# Editing a minibinder against the fucose-specific lectin of Beauveria bassiana

Target lectin: MSFITNIASCDTGYLGHRIFMVNKSNHLAILHVKDPEEAHGLSPKEIDVGGDAVEANPTNNIGVIAWLSEKDRWEVRVYFATNTKMLSELTWNSVDQVYKFGQLNGKRYEVIDKSTITAEIEATNSQAAKPHEAVRYVYCNLKKYSSDFNVVFGNDRGWNDRNMS

Starting binder: HSDSEEERAERKQRFIQKPGLDNQYGRLFHKLERLQRKLKETGGDGDEAEELREKIKKVKKKIKNVEEKLEEIDEADAEDARRRN

Nothing here is measured in a lab: every structure and outcome is a computed prediction.

## Trial 1: Asp22 to Val, Arg27 to Gln, His30 to Asn

On the binder's first helix, Asp22 touches the target's Gln103. Arg27 meets the target's Val49, Gly50 and Phe101 and salt-bridges Asp52, while His30 contacts its Phe80, Phe101 and Ser88. According to the model, the edits increase binding, and this becomes the baseline.

Val22 adds the target's Asn105, Gln27 keeps only Val49 and Phe101, and Asn30 hydrogen-bonds to the backbone of Ala53 and Glu55. A compact amide plausibly suits that loop, though no edit can take sole credit.

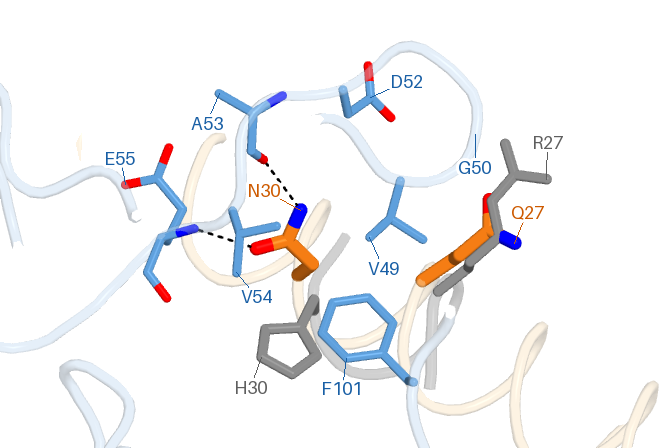
His30 to Asn and Arg27 to Gln near target Ala53, Glu55 and Phe101, with old side chains gray, new ones orange and target residues blue. Dashes in these pictures mark polar contacts in a single prediction; the text goes by what most predictions agree on, which may be fewer bonds.

## Trial 2: Pro19 to Lys, Lys31 to Arg

Pro19 grazes the target's Gln103, and Lys31 has no steady partner. The variant's predicted binding is better than the baseline's, so both edits carry forward.

Lys19 lies against the target's Gln103 and salt-bridges Asp156, while Arg31 pairs with Asp52. The binder's Phe15 also reaches Asp156. Matching positive charges to these acidic loop residues probably helps.

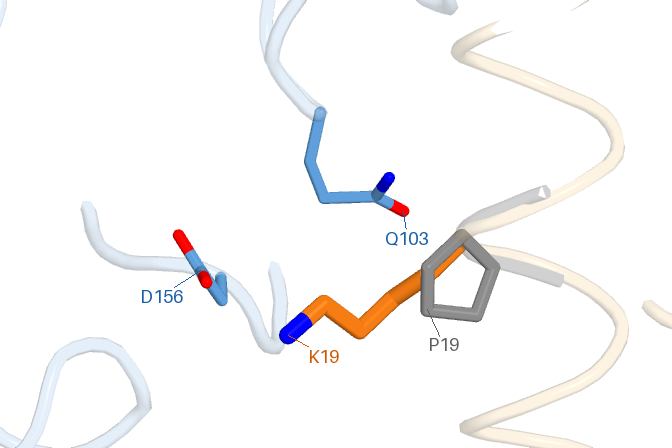
Pro19 to Lys beside target Gln103 and Asp156.

## Trial 3: Phe15 to Met, Gln27 to Val, Asn30 to Val

Phe15 rests on the target's Asp156 and Arg157, Gln27 on Val49 and Phe101, and Asn30 bonds to the loop backbone. The prediction places this variant far below the baseline.

No reliable binding position emerges. Valine's side chain cannot make Asn30's hydrogen bonds, which is one possible cause.

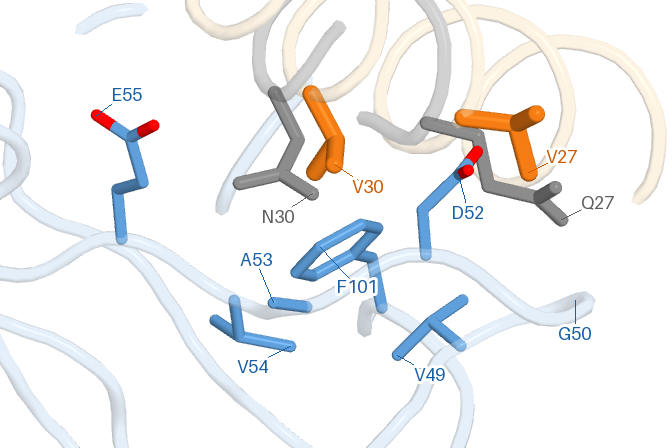
Asn30 to Val and Gln27 to Val near target Val49, Ala53, Glu55 and Phe101.

## Trial 4: Lys18 to Leu, Glu33 to Ile

Lys18 only brushes the target's Gln103, while Glu33 hydrogen-bonds to its Thr82, Asn83 and Thr84. The edits appear to compromise predicted binding severely.

Ile33 touches only the target's Glu55, the binder shifts, and Lys19 loses its salt bridge. Replacing a polar anchor with hydrocarbon is the likely problem.

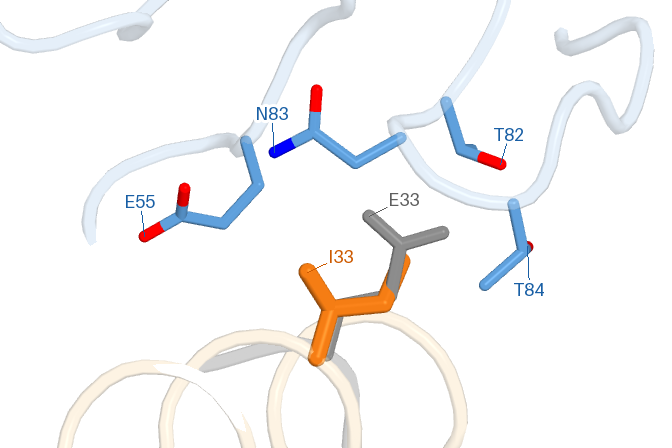
Glu33 to Ile near target Glu55, Thr82, Asn83 and Thr84.

## Trial 5: Phe15 to Leu, Lys19 to Phe, Tyr25 to Glu

Phe15 and Lys19 both meet the target's Asp156, and Tyr25 covers its Gly106 and Arg108. This binder is a much weaker predicted hit than the baseline.

The model cannot place it confidently. Losing Lys19's charge and the original aromatic contacts could each contribute.

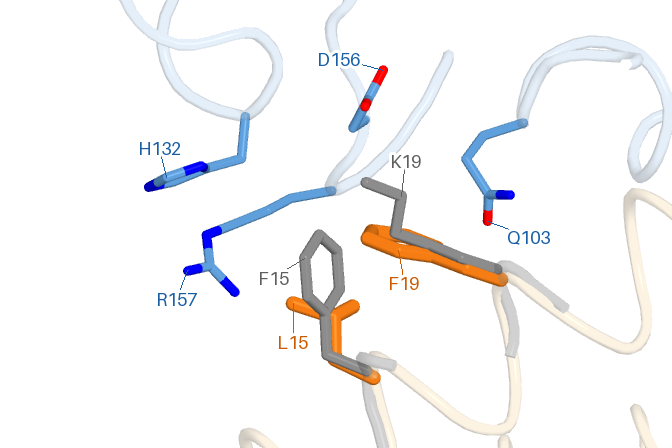
Lys19 to Phe and Phe15 to Leu, overlaid on the baseline pose near target Gln103, Asp156 and Arg157.

## Trial 6: Phe15 to Trp, Gln27 to Glu, Asn30 to Arg

Phe15 sits by the target's Arg157, while Gln27 and Asn30 share its Phe101. The model predicts a sharp decrease in binding.

The docking is uncertain. Arginine may be too long for Asn30's site, and Glu27 brings negative charge near the target's Asp52.

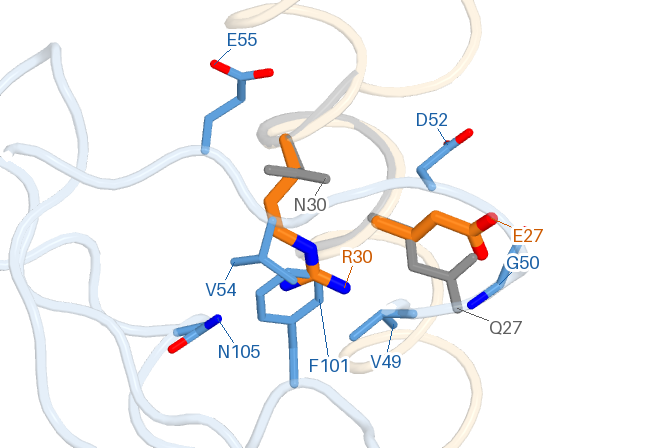
Asn30 to Arg and Gln27 to Glu, overlaid on the baseline pose near target Asp52, Glu55 and Phe101.

## Trial 7: Val22 to Ile, Gly26 to Ser, Asn30 to Arg

Val22 contacts the target's Gln103, Asn105 and Gly106, Gly26 skims Phe101 and Asn105, and Asn30 holds the loop backbone. Predicted binding is far worse than the baseline's.

No dependable pose results. Every edit adds bulk, so crowding is plausible.

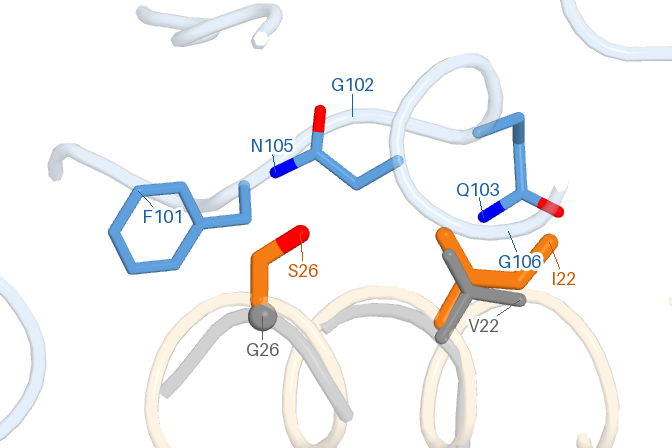
Val22 to Ile and Gly26 to Ser, overlaid on the baseline pose near target Phe101, Gln103 and Asn105.

## Trial 8: Val22 to Thr, Phe29 to Glu, Glu33 to Leu

Val22 lies along the target's short helix at Gln103, Phe29 leans on Arg108, and Glu33 bonds to Thr82 through Thr84. The model ranks the variant below the baseline.

Thr22 keeps only Gln103, and Glu29 hardly reaches Arg108 despite its opposite charge. Leu33 still touches both target threonines, but without hydrogen bonds. New bonds from the binder's Tyr25 and Arg34 apparently cannot compensate.

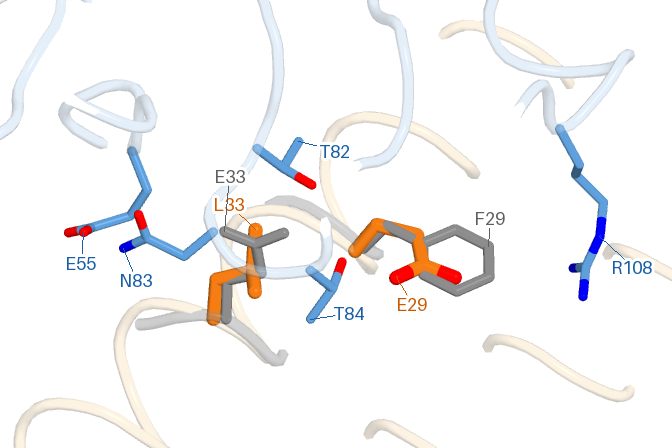
Glu33 to Leu and Phe29 to Glu near target Thr82, Thr84 and Arg108.

## Trial 9: Lys18 to Pro, Lys19 to Ser, Gln27 to Glu

Both lysines are near the target's Gln103, Lys19 also pairs with Asp156, and Gln27 touches Val49 and Phe101. The edits appear very damaging to predicted binding.

Glu27 retains those contacts, but Ser19 loses the salt bridge. That loss, or proline disturbing the helix, may be responsible.

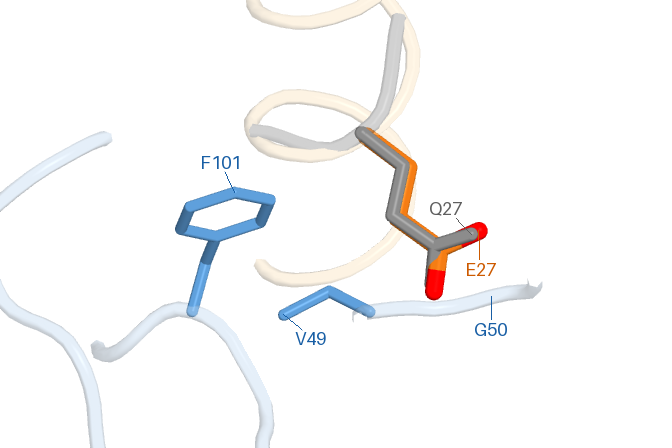
Gln27 to Glu near target Val49, Gly50 and Phe101.

## Trial 10: Asn30 to His, Arg34 to Glu, Arg37 to Phe

All these residues meet the target's Glu55: Asn30 at its backbone, Arg34 by packing and Arg37 through a salt bridge. The result is a far weaker predicted hit.

The model finds no trustworthy arrangement. Removing positive charges and putting an acid beside Glu55 probably creates repulsion.

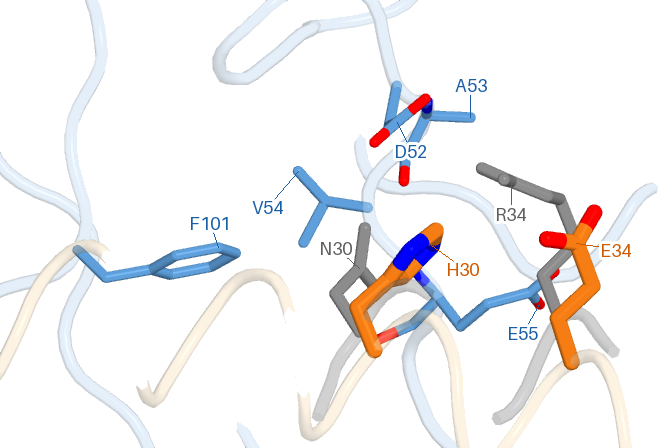
Asn30 to His and Arg34 to Glu near target Asp52, Ala53 and Glu55.

## Trial 11: Phe15 to Leu, Asn23 to His

Phe15 covers the target's Asp156 and Arg157, while Asn23 touches Lys100 and bonds to Phe101's backbone. According to the model, binding drops steeply.

His23 preserves Asn23's contacts, but Leu15 scarcely reaches Asp156, and Lys19 loses its partners. The phenyl ring may help seat this end of the helix.

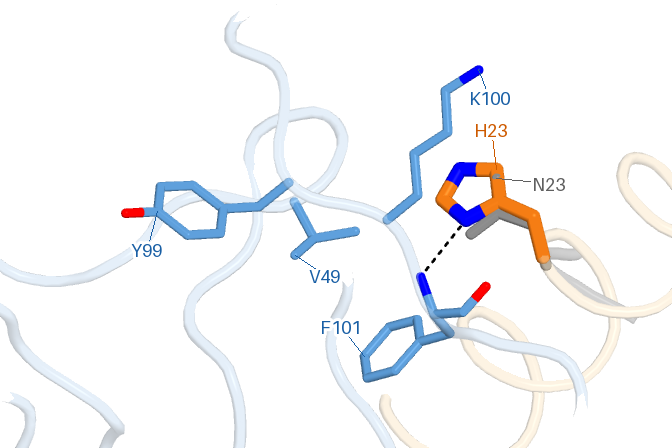
Asn23 to His beside target Lys100 and Phe101.

## Trial 12: Asn30 to His, Arg37 to His

Asn30 bonds to the backbone of the target's Ala53 and Glu55, and Arg37 pairs with Glu55's side chain. Computed binding is much worse than the baseline's.

The pose is unresolved. The starting design accommodates His30, so the shorter, mostly neutral His37 may share the blame.

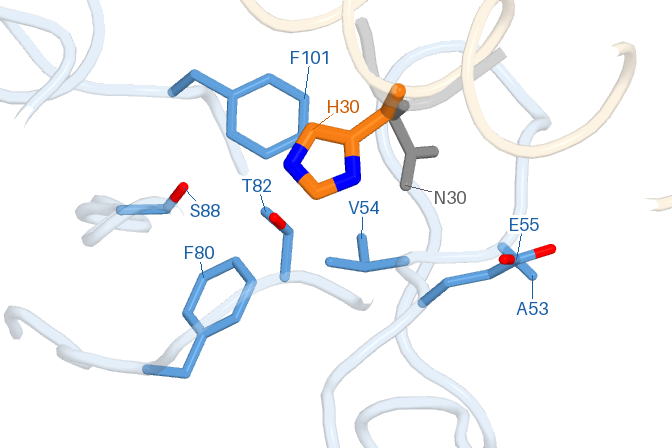
Asn30 to His near target Ala53, Glu55 and Phe101.

## Trial 13: Lys18 to His, Glu33 to Val

Lys18 grazes the target's Gln103, and Glu33 grips Thr82 through Thr84. The prediction puts the variant far beneath the baseline.

His18 gains a hydrogen bond to Gln103, but Val33 keeps only the target's Glu55. As with isoleucine, the lost polar network probably dominates.

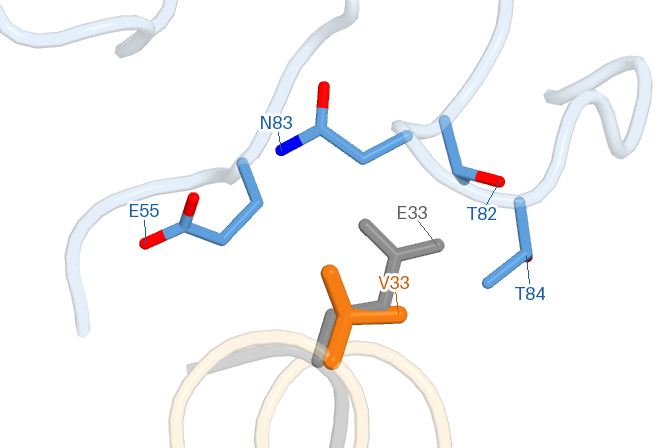
Glu33 to Val near target Glu55, Thr82, Asn83 and Thr84.

## Trial 14: Gly26 to Arg, Gln27 to Phe

Gly26 lightly touches the target's Phe101 and Asn105, and Gln27 meets Val49 and Phe101. The pair appears to undermine predicted binding badly.

No convincing complex forms in the model. Together with the Ser26 variant, this hints at little room at position 26, although neither edit is tested alone.

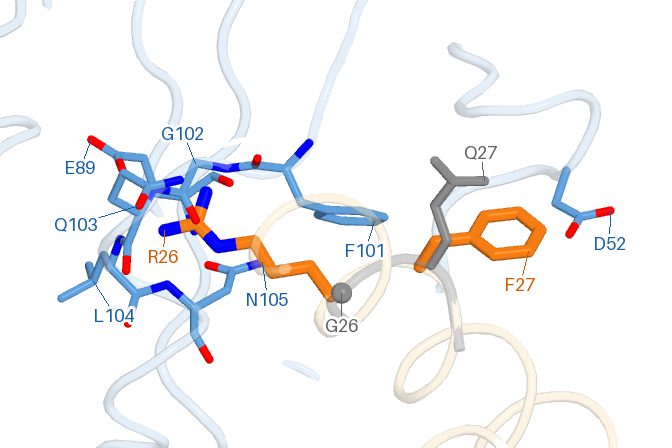
Gly26 to Arg and Gln27 to Phe, overlaid on the baseline pose near target Phe101 and Asn105.

## Trial 15: Lys18 to Ile, Arg31 to Ser, Arg34 to Phe

Lys18 brushes the target's Gln103, Arg31 pairs with Asp52, and Arg34 lies against Glu55. This is a much weaker predicted hit than the baseline.

Its placement is unreliable, plausibly because the acidic loop loses complementary charges.

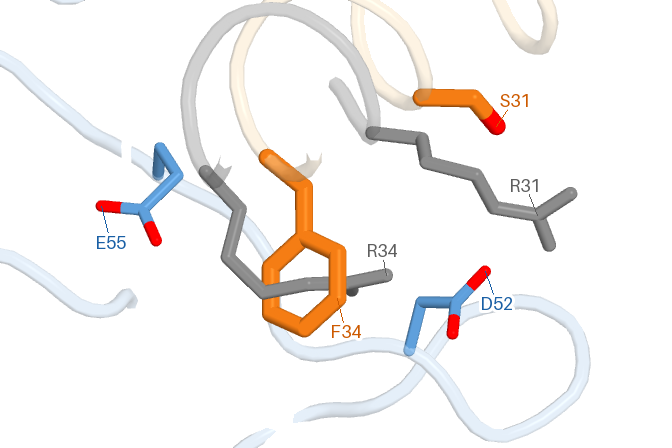
Arg34 to Phe and Arg31 to Ser near target Asp52 and Glu55.

## Trial 16: Asn23 to Gln, Glu33 to Ser, Arg34 to Asn

Asn23 bonds to the target's Phe101 backbone, Glu33 to Thr82 through Thr84, and Arg34 touches Glu55. The model predicts decreased binding.

Gln23 loses its hydrogen bond, and Lys19 its salt bridge. Ser33 bonds to the target's Asn83 but misses the threonines, while Asn34 bonds to Ala53's backbone. These polar contacts may soften the loss.

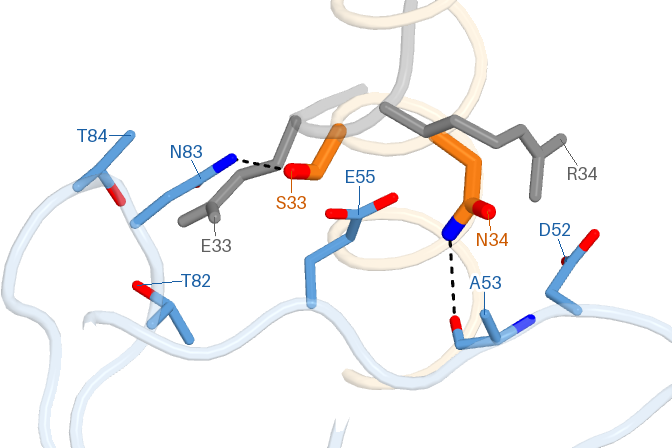
Glu33 to Ser and Arg34 to Asn near target Ala53, Glu55 and Asn83.

## Trial 17: Phe29 to Glu, Arg31 to His, Arg34 to Lys

Phe29 rests on the target's Arg108, Arg31 pairs with Asp52, and Arg34 contacts Glu55. Predicted binding is far poorer than the baseline's.

The model settles on no clear pose. Lys34 preserves charge, so the lost ring and the change at position 31 are likelier causes.

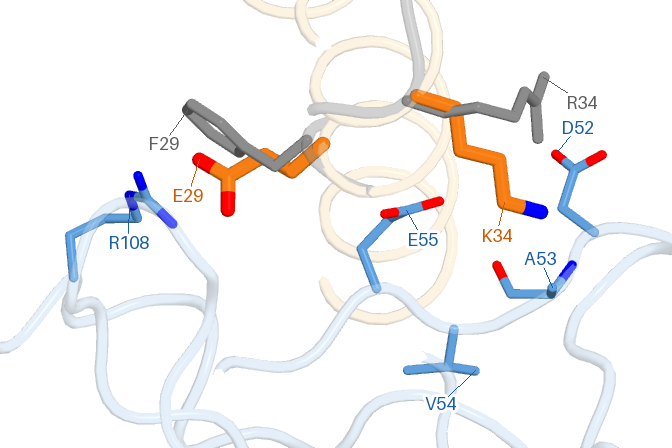
Phe29 to Glu and Arg34 to Lys, overlaid on the baseline pose near target Glu55 and Arg108.

## Trial 18: Lys19 to Leu, Gln27 to Arg

Lys19 touches the target's Gln103 and pairs with Asp156, while Gln27 meets Val49 and Phe101. The model places the variant below the baseline.

Arg27 regains its hydrogen bond to the target's Gly50 backbone, but not its original salt bridge. Leu19 keeps only Gln103, so losing the Asp156 pairing probably outweighs the gain.

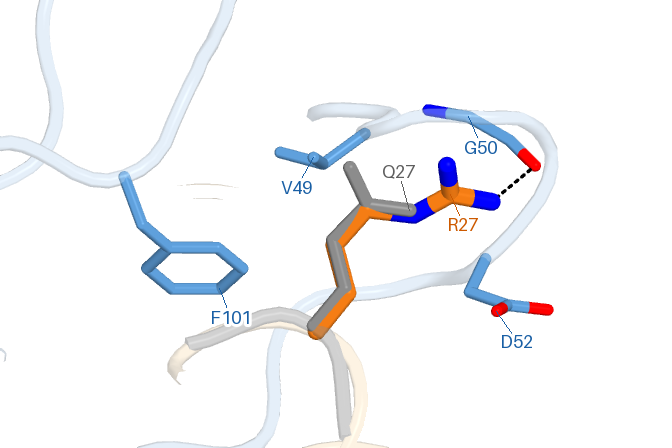
Gln27 to Arg near target Val49, Gly50, Asp52 and Phe101.

## The best design

The trial 2 design is best overall, with a confidently modelled interface and far better predicted binding than the start. It carries Pro19 to Lys, Asp22 to Val, Arg27 to Gln, His30 to Asn and Lys31 to Arg.

Final binder: HSDSEEERAERKQRFIQKKGLVNQYGQLFNRLERLQRKLKETGGDGDEAEELREKIKKVKKKIKNVEEKLEEIDEADAEDARRRN

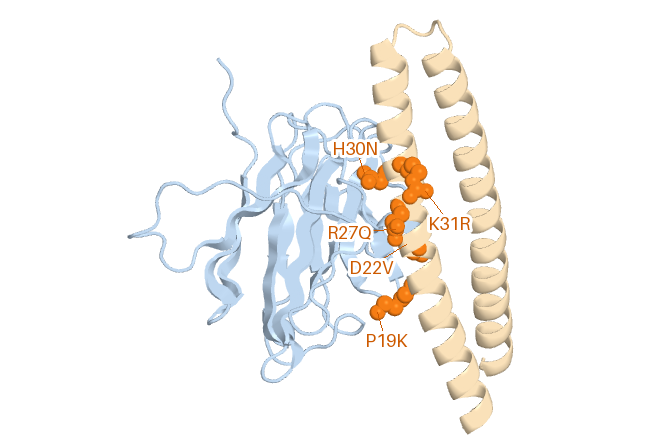
The final complex, with the target pale blue, the binder pale orange and changed side chains as orange spheres.

## What this target wants

Every trial combines edits, so preferences at single positions remain inferences. The predictions favor a helix with positive charges facing the target's acidic loops: binder Lys19 for Asp156, Arg31 for Asp52, and Arg34 and Arg37 for Glu55.

They also favor well-placed polar groups, with binder Asn23 and Asn30 bonding to target backbone and Glu33 anchoring the target's Thr82 through Thr84. The binder's aromatic Phe15, Tyr25 and Phe29 cover the target's Arg157 and Arg108, while Val22, Gly26 and Gln27 fit around its Phe101 and the adjoining helix.

The predictions argue against hydrophobic replacements at binder position 33, added bulk at 26 or 30, acids at 27 or 34, and removing the charges that face the acidic loops.